# Designing a minibinder against a putative endoribonuclease L-PSP

Our target is a putative endoribonuclease L-PSP from Actinomycetes: MSAPAFAPFGVGGGVVVSAGIAALDPATLTPLFDDFDAQARWVLARLDMVLGEAGAAREDLLRVECFLADRQWFGAWNAHYAEHFGTTPPARTTVVCGLPVDGLLIEVQVIASIT

We start from this 94-residue minibinder: GLRNLLFYWANFLKFLLEEGVLSEFELERFRRAIEGYLIRRTKNKEKAKEIAKEFYEELKEVVKEIREGKKKPEDVDEVFEKYAEKGVKLLEEN

Predicted starting complex, target first:
Amino acid sequence: MSAPAFAPFGVGGGVVVSAGIAALDPATLTPLFDDFDAQARWVLARLDMVLGEAGAAREDLLRVECFLADRQWFGAWNAHYAEHFGTTPPARTTVVCGLPVDGLLIEVQVIASIT
Amino acid sequence: GLRNLLFYWANFLKFLLEEGVLSEFELERFRRAIEGYLIRRTKNKEKAKEIAKEFYEELKEVVKEIREGKKKPEDVDEVFEKYAEKGVKLLEEN
């Protein structure tokens, strides 16, 4: 058992701020999937788990921030986002940028309220 | 609510099993998720921790049986339903 390099989230001032969420094998730090759709599904499902661990839920989300490796995936990300959050999607920001691991296509982080 | 979260988490666990990427580390995160949710919503913190521990132990067992071919990934659903009911009951008793 090894200690994590960083916390999965921080809590303070009435909010939860998550660490980056990305579909990486924690032992090897390599992507769990080659496929964008699989990575996006993993990230969004993991987001639900992180919220629960922090004591929050989807309805507490204030903001979803997404980092895409390439603009070609913006449409697919929009589709996954809409499917996951339905009729009341949280505020979001999406940017295209380099990601820190070869083959990583998407990384997400969130801010949620806690009271 | 908790029932919706447990529904989403069950689907995620089935996804991980079907993709062959479920680790012991990820199973422990399911325990932390239910514990975190309950602890912030109940005065009975000790019962919340107990529910989370029982959930984790039952998840480990059903996953082992699925990997041995004795059960199917869908069989996780009844574990999640059981602990959704226990969790809801705890929250209603406050």

Every structure and binding outcome here is computed, and none is measured.

## R29V and Y37E

Predicted engagement of the target wanes sharply with R29V and Y37E. In the binder's second helix, R29 forms a salt bridge with target E53 and rests against target R46, while the Y37 backbone hydrogen-bonds to target G52. The variant has no reliable pose. Valine cannot keep the salt bridge, but either substitution could be responsible.

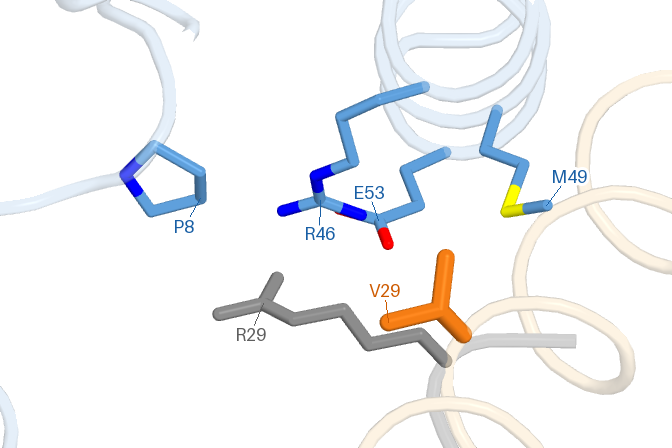
R29V, with the old side chain gray, the new one orange, and target P8, R46, M49 and E53 blue. Throughout, dashed lines are the polar contacts of just the one model drawn; the text follows the consensus of the predictions, so the two can differ.

## Y8Q and W9E

Y8Q with W9E is worth a look, because it greatly impairs predicted binding. In the binder's first helix, Y8 leans on target R58, and W9 covers target M49 and G52. With both rings gone, the binder cannot be placed confidently. Glutamate is probably a poor cover for methionine's greasy side chain.

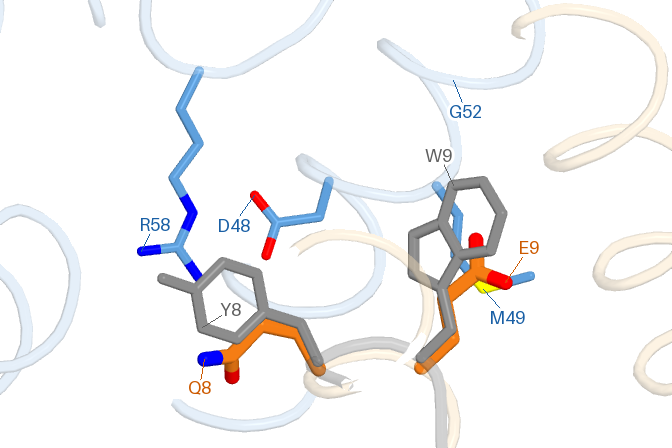
W9E and Y8Q beside target D48, M49, G52 and R58.

## F15K and R29Y

F15K and R29Y on the target: a large predicted impairment. Binder F15, in helix 1, nestles against target F33, R41 and W42. Lysine would bring a positive charge to those rings and that arginine, while tyrosine at binder position 29 gives up the salt bridge. Both are plausible costs, though no trustworthy pose emerges.

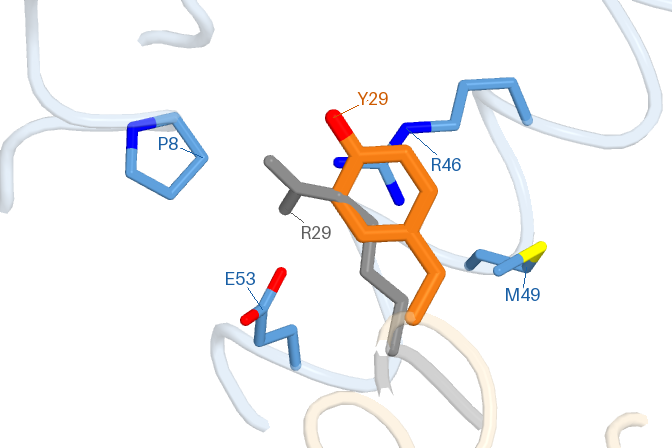
R29Y near target P8, R46, M49 and E53.

## F15L and R32Q

In silico, F15L with R32Q should lower affinity substantially. Leucine keeps binder position 15 hydrophobic but removes its ring, and glutamine removes the helix 2 charge that pairs with target E53. Again the pose is uncertain, and we cannot tell which loss matters more.

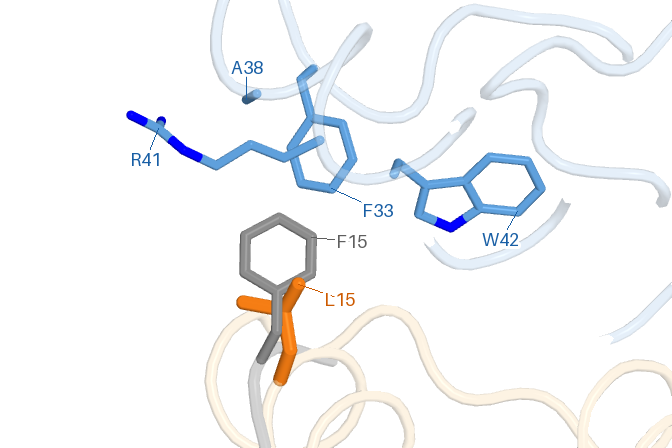
F15L among target F33, A38, R41 and W42.

## R32K

Against the starting sequence, we log R32K as better in predicted binding, and it becomes the working design. Lysine still touches target E53, though without arginine's salt bridge. Elsewhere, binder W9 gains packing against target D48 and a hydrogen bond to its backbone, and binder Y37 reaches target A56. The benefit may come from these indirect adjustments.

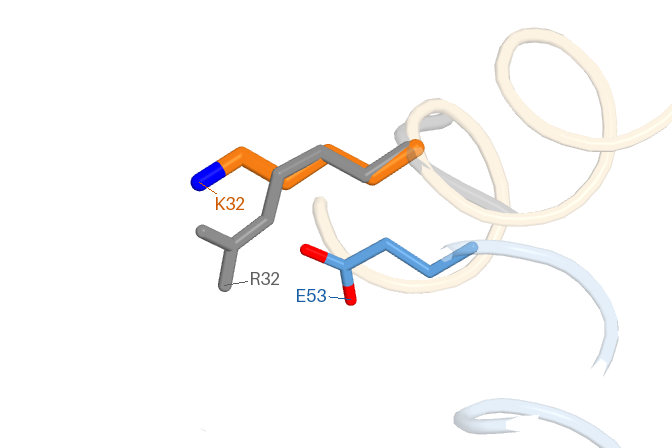
R32K next to target E53.

## L16D and R29Q

Modelled engagement falls steeply with L16D and R29Q. Binder L16, in helix 1, only grazes target W42, but aspartate would put a charge beside that ring. Glutamine relieves binder R29's like-charge encounter with target R46 at the price of its bridge to target E53. Without a dependable pose, both explanations remain guesses.

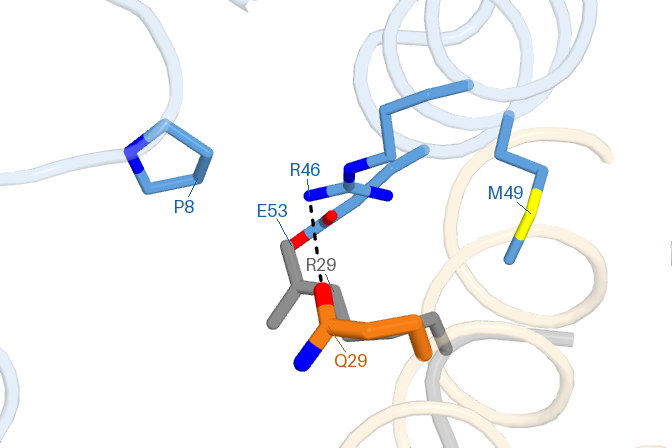
R29Q with target P8, R46, M49 and E53.

## Y8F

Y8F deserves a look, because removing just a hydroxyl impairs predicted binding. Binder Y8 now lies against target D48 and R58, and phenylalanine keeps only the arginine contact. Binder Y37 also loses target A56. The tyrosine's polar tip seems to suit this charged patch.

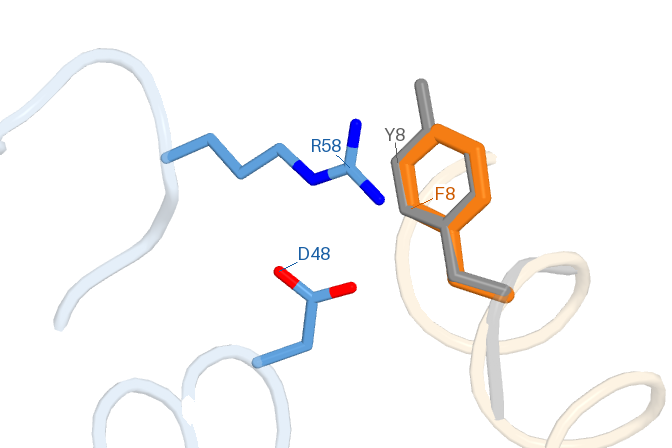
Y8F beside target D48 and R58.

## F25E and V62I

F25E and V62I on the target: a predicted improvement, so both join the working design. In binder helix 2, F25 presses against target P26, which glutamate only brushes. Binder position 62, in helix 3, has no lasting target contact before or after. Binder Y37 trades target A56 for G55, and binder R40 gains target A54. These contacts do not clearly explain the gain.

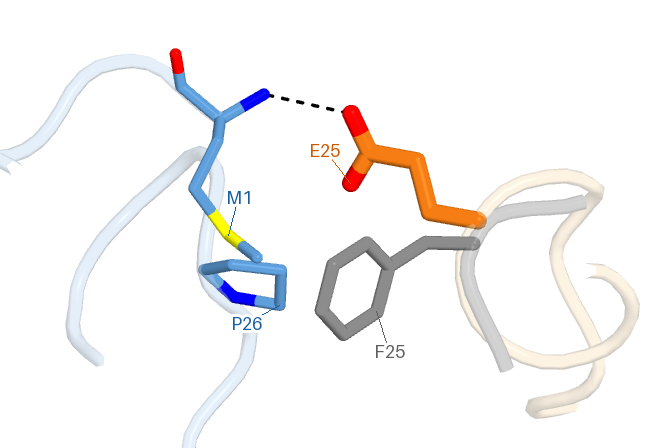
F25E near target M1 and P26.

## E25I and Y37H

In silico, E25I with Y37H should raise affinity, and we carry both forward. Isoleucine restores packing against target P26, a natural partner for a nonpolar side chain. Histidine stays against target G52 and G55, and its side chain hydrogen-bonds to the G52 backbone, where tyrosine uses its own backbone. Binder L5 gains target G52, although binder G1 and A33 lose target E59 and M49, respectively. Either substitution could supply the benefit.

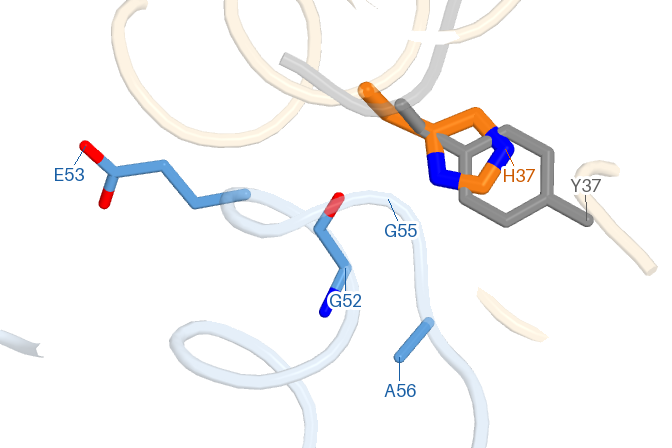
Y37H alongside target G52, E53, G55 and A56.

## G36K and H37K

Against the working design, the prediction for G36K with H37K comes back far worse. Binder G36 skims target G52 and E53, perhaps leaving little room for a long side chain, and the second lysine replaces the ring that bonds to target G52. No convincing bound arrangement remains.

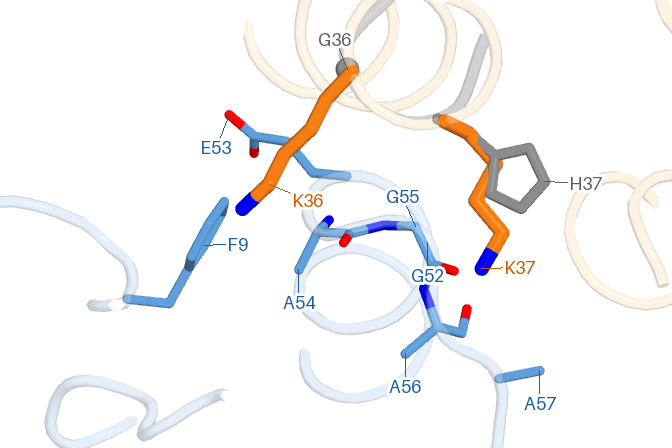
H37K and G36K laid onto the earlier design's pose, near target F9 and G52 through A57.

## Y8D and F12H

Predicted engagement persists about unchanged with Y8D and F12H, so we keep neither. Aspartate forms a salt bridge with target R58 but sits near the like-charged target D48. In binder helix 1, F12 spans target W42, A45, R46 and M49, whereas histidine holds only W42 and A45. Binder W9 loses target D48, and binder F15 gains target A38. The gains may offset the losses.

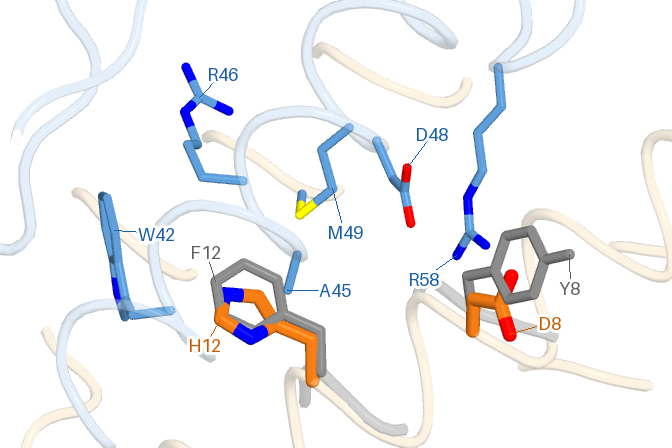
F12H and Y8D with target W42, A45, R46, D48, M49 and R58.

## Y8R and H37W

Y8R with H37W merits attention, because it weakens predicted binding. Arginine still contacts target R58, but now positive faces positive, and binder positions 8 and 9 both lose target D48. Tryptophan covers target G52 and G55, with a backbone hydrogen bond replacing histidine's side-chain bond. Repulsion and the altered bond may both contribute.

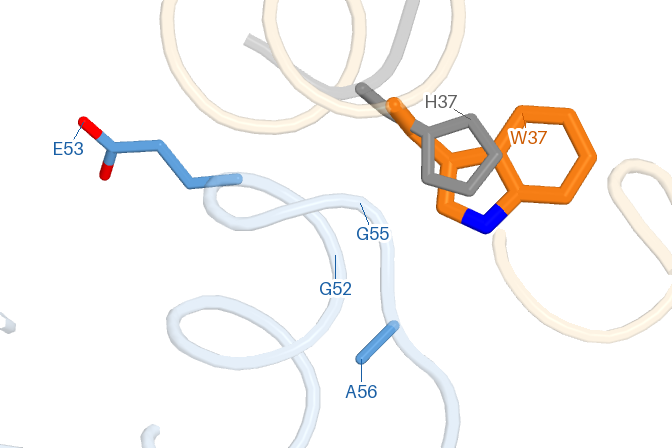
H37W beside target G52, E53, G55 and A56.

## F12L and R41V

F12L and R41V on the target: a severe impairment is expected. Leucine retains target W42, A45 and M49 but misses R46. In binder helix 2, valine loses arginine's hydrogen bond to the target G55 backbone. The binder shifts, and its Y8 leaves target D48 and R58. A new salt bridge from binder E26 to target R46 apparently cannot compensate.

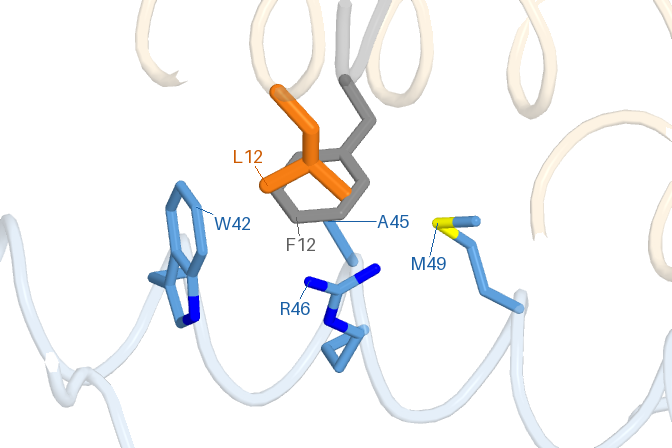
F12L among target W42, A45, R46 and M49.

## F12S and V21L

In silico, F12S with V21L should cut affinity sharply. Serine hardly reaches target A45, probably leaving the patch under F12 uncovered. In the binder's loop, V21 touches target L32 and F33, while leucine keeps only F33. Binder I25 also comes away from target P26.

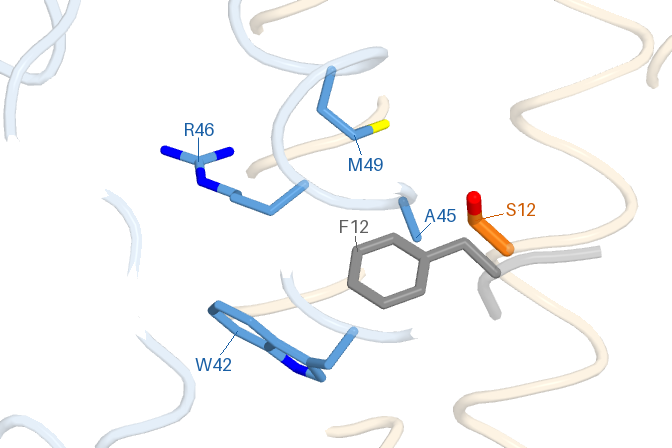
F12S with target W42, A45, R46 and M49.

## L16F and K32R

We log L16F with K32R as far worse than the working design in predicted binding, with no settled pose. Binder L16 and K32 make only glancing contact with target W42 and E53, respectively. Phenylalanine may crowd that tryptophan, but arginine also undoes an earlier gain, so we cannot blame bulk alone.

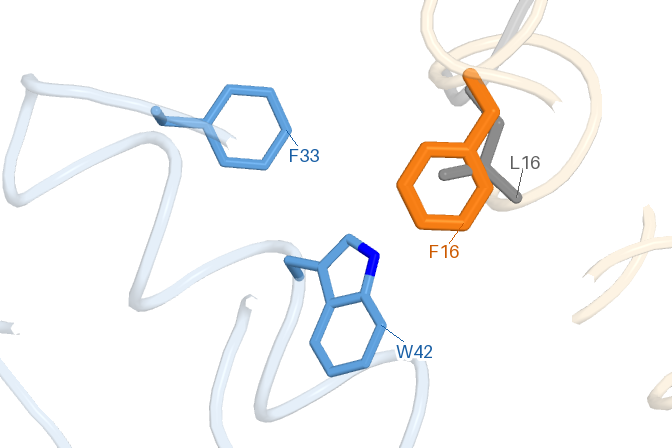
L16F laid onto the earlier design's pose, near target F33 and W42.

## H37R and R40P

Computed engagement drops markedly with H37R and R40P. The new arginine hydrogen-bonds to the backbone at target G52 and A56 but lacks histidine's packing. Binder R40 lies against target F9 and A54 and bonds to the target E53 backbone. Proline keeps none of this and, having no amide hydrogen, may also disturb binder helix 2.

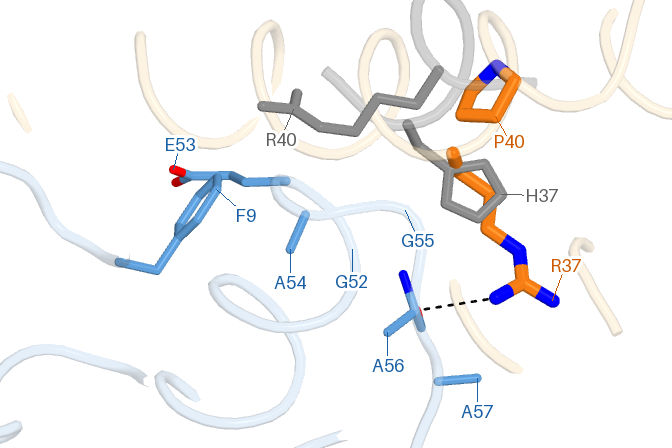
H37R and R40P near target F9 and G52 through A57.

## L5S and S23F

L5S with S23F is worth a pause, because it reduces predicted binding. In the binder's loop, phenylalanine turns a faint touch on target P26 into packing against target D25, P26 and L32. Meanwhile, binder positions 5 and 37 both lose target G52, and binder I25 loses target P26. The added surface seems not to repay those losses.

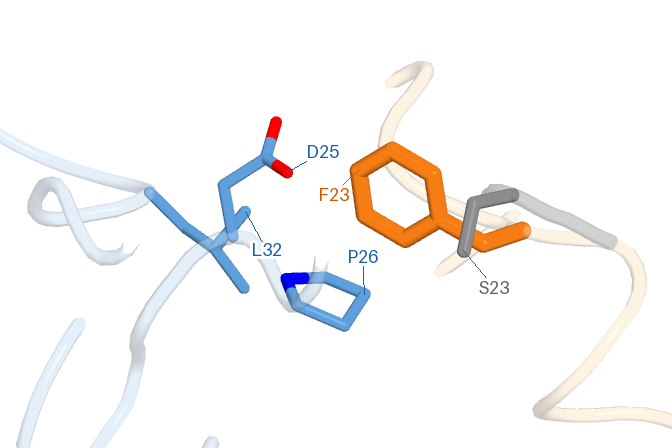
S23F beside target D25, P26 and L32.

## E19I and H37F

E19I and H37F on the target: a large computed setback. Isoleucine, in binder helix 1, meets target F33 just as glutamate does. Phenylalanine stays on target G52 and G55 but can hydrogen-bond only through its backbone. Binder L5, Y8 and V21 each lose a contact while others gain, so the size of the drop is not well explained.

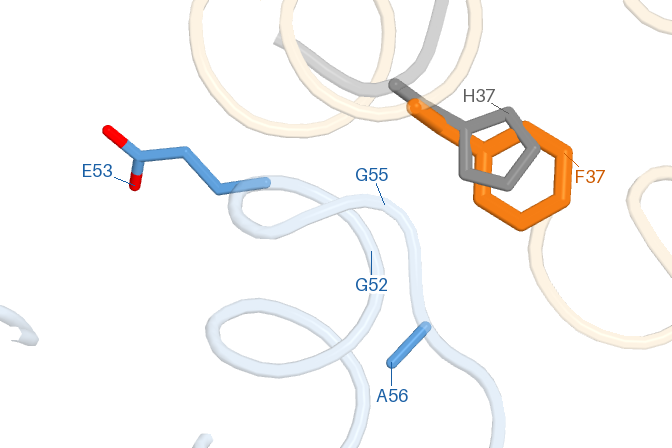
H37F alongside target G52, E53, G55 and A56.

## F12Y and E19F

In silico, F12Y with E19F should lower affinity greatly. Tyrosine adds a hydroxyl where binder F12 fits against target W42, A45, R46 and M49, and binder position 19 gains a ring beside target F33. Either might overfill its site, but the pose is too uncertain to say.

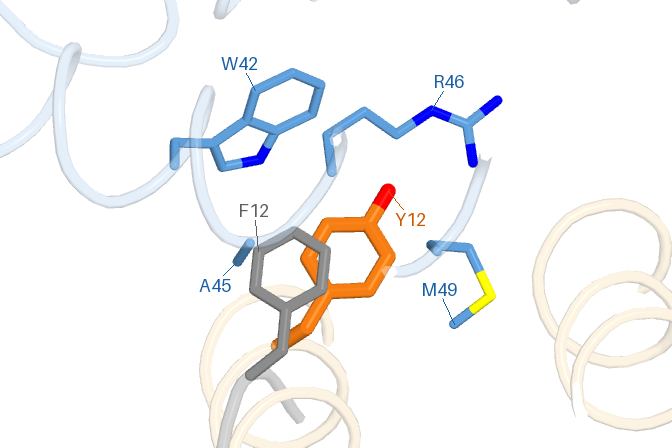
F12Y among target W42, A45, R46 and M49.

## R32K, F25I, Y37H and V62I together

The best design overall is the one reached with E25I and Y37H, which also carries R32K and V62I: GLRNLLFYWANFLKFLLEEGVLSEIELERFRKAIEGHLIRRTKNKEKAKEIAKEFYEELKEIVKEIREGKKKPEDVDEVFEKYAEKGVKLLEEN

It is predicted to bind far better than the start, and its interface is modelled with confidence.

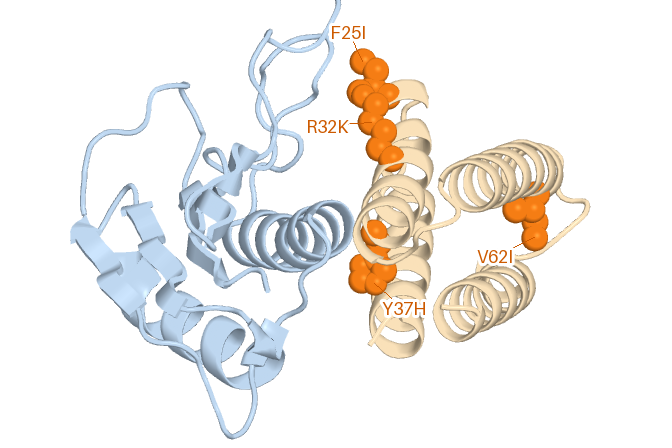
The whole final complex, with the target pale blue, the binder pale orange, and side chains that differ from the start as orange spheres.

So what does this target want? Most substitutions come in pairs, which makes our reading of individual positions tentative. In binder helix 1, the predictions favor an aromatic face: tyrosine at 8 against target D48 and R58, tryptophan at 9 over target M49 and G52, and phenylalanines at 12 and 15 around target W42. Nearby, they favor modest hydrophobic side chains, with binder V21 on target L32 and F33, and binder I25 on target P26.

In binder helix 2, they favor keeping R29, lysine over arginine at 32, and side chains that hydrogen-bond to the target backbone from G52 to G55, namely binder H37, R40 and R41.

They disfavor designs that strip the aromatic face, although Y8D with F12H is tolerated. They also argue against a positive charge at binder position 8, an acid or a ring at 16, lysines at 36 and 37 together, and proline at 40.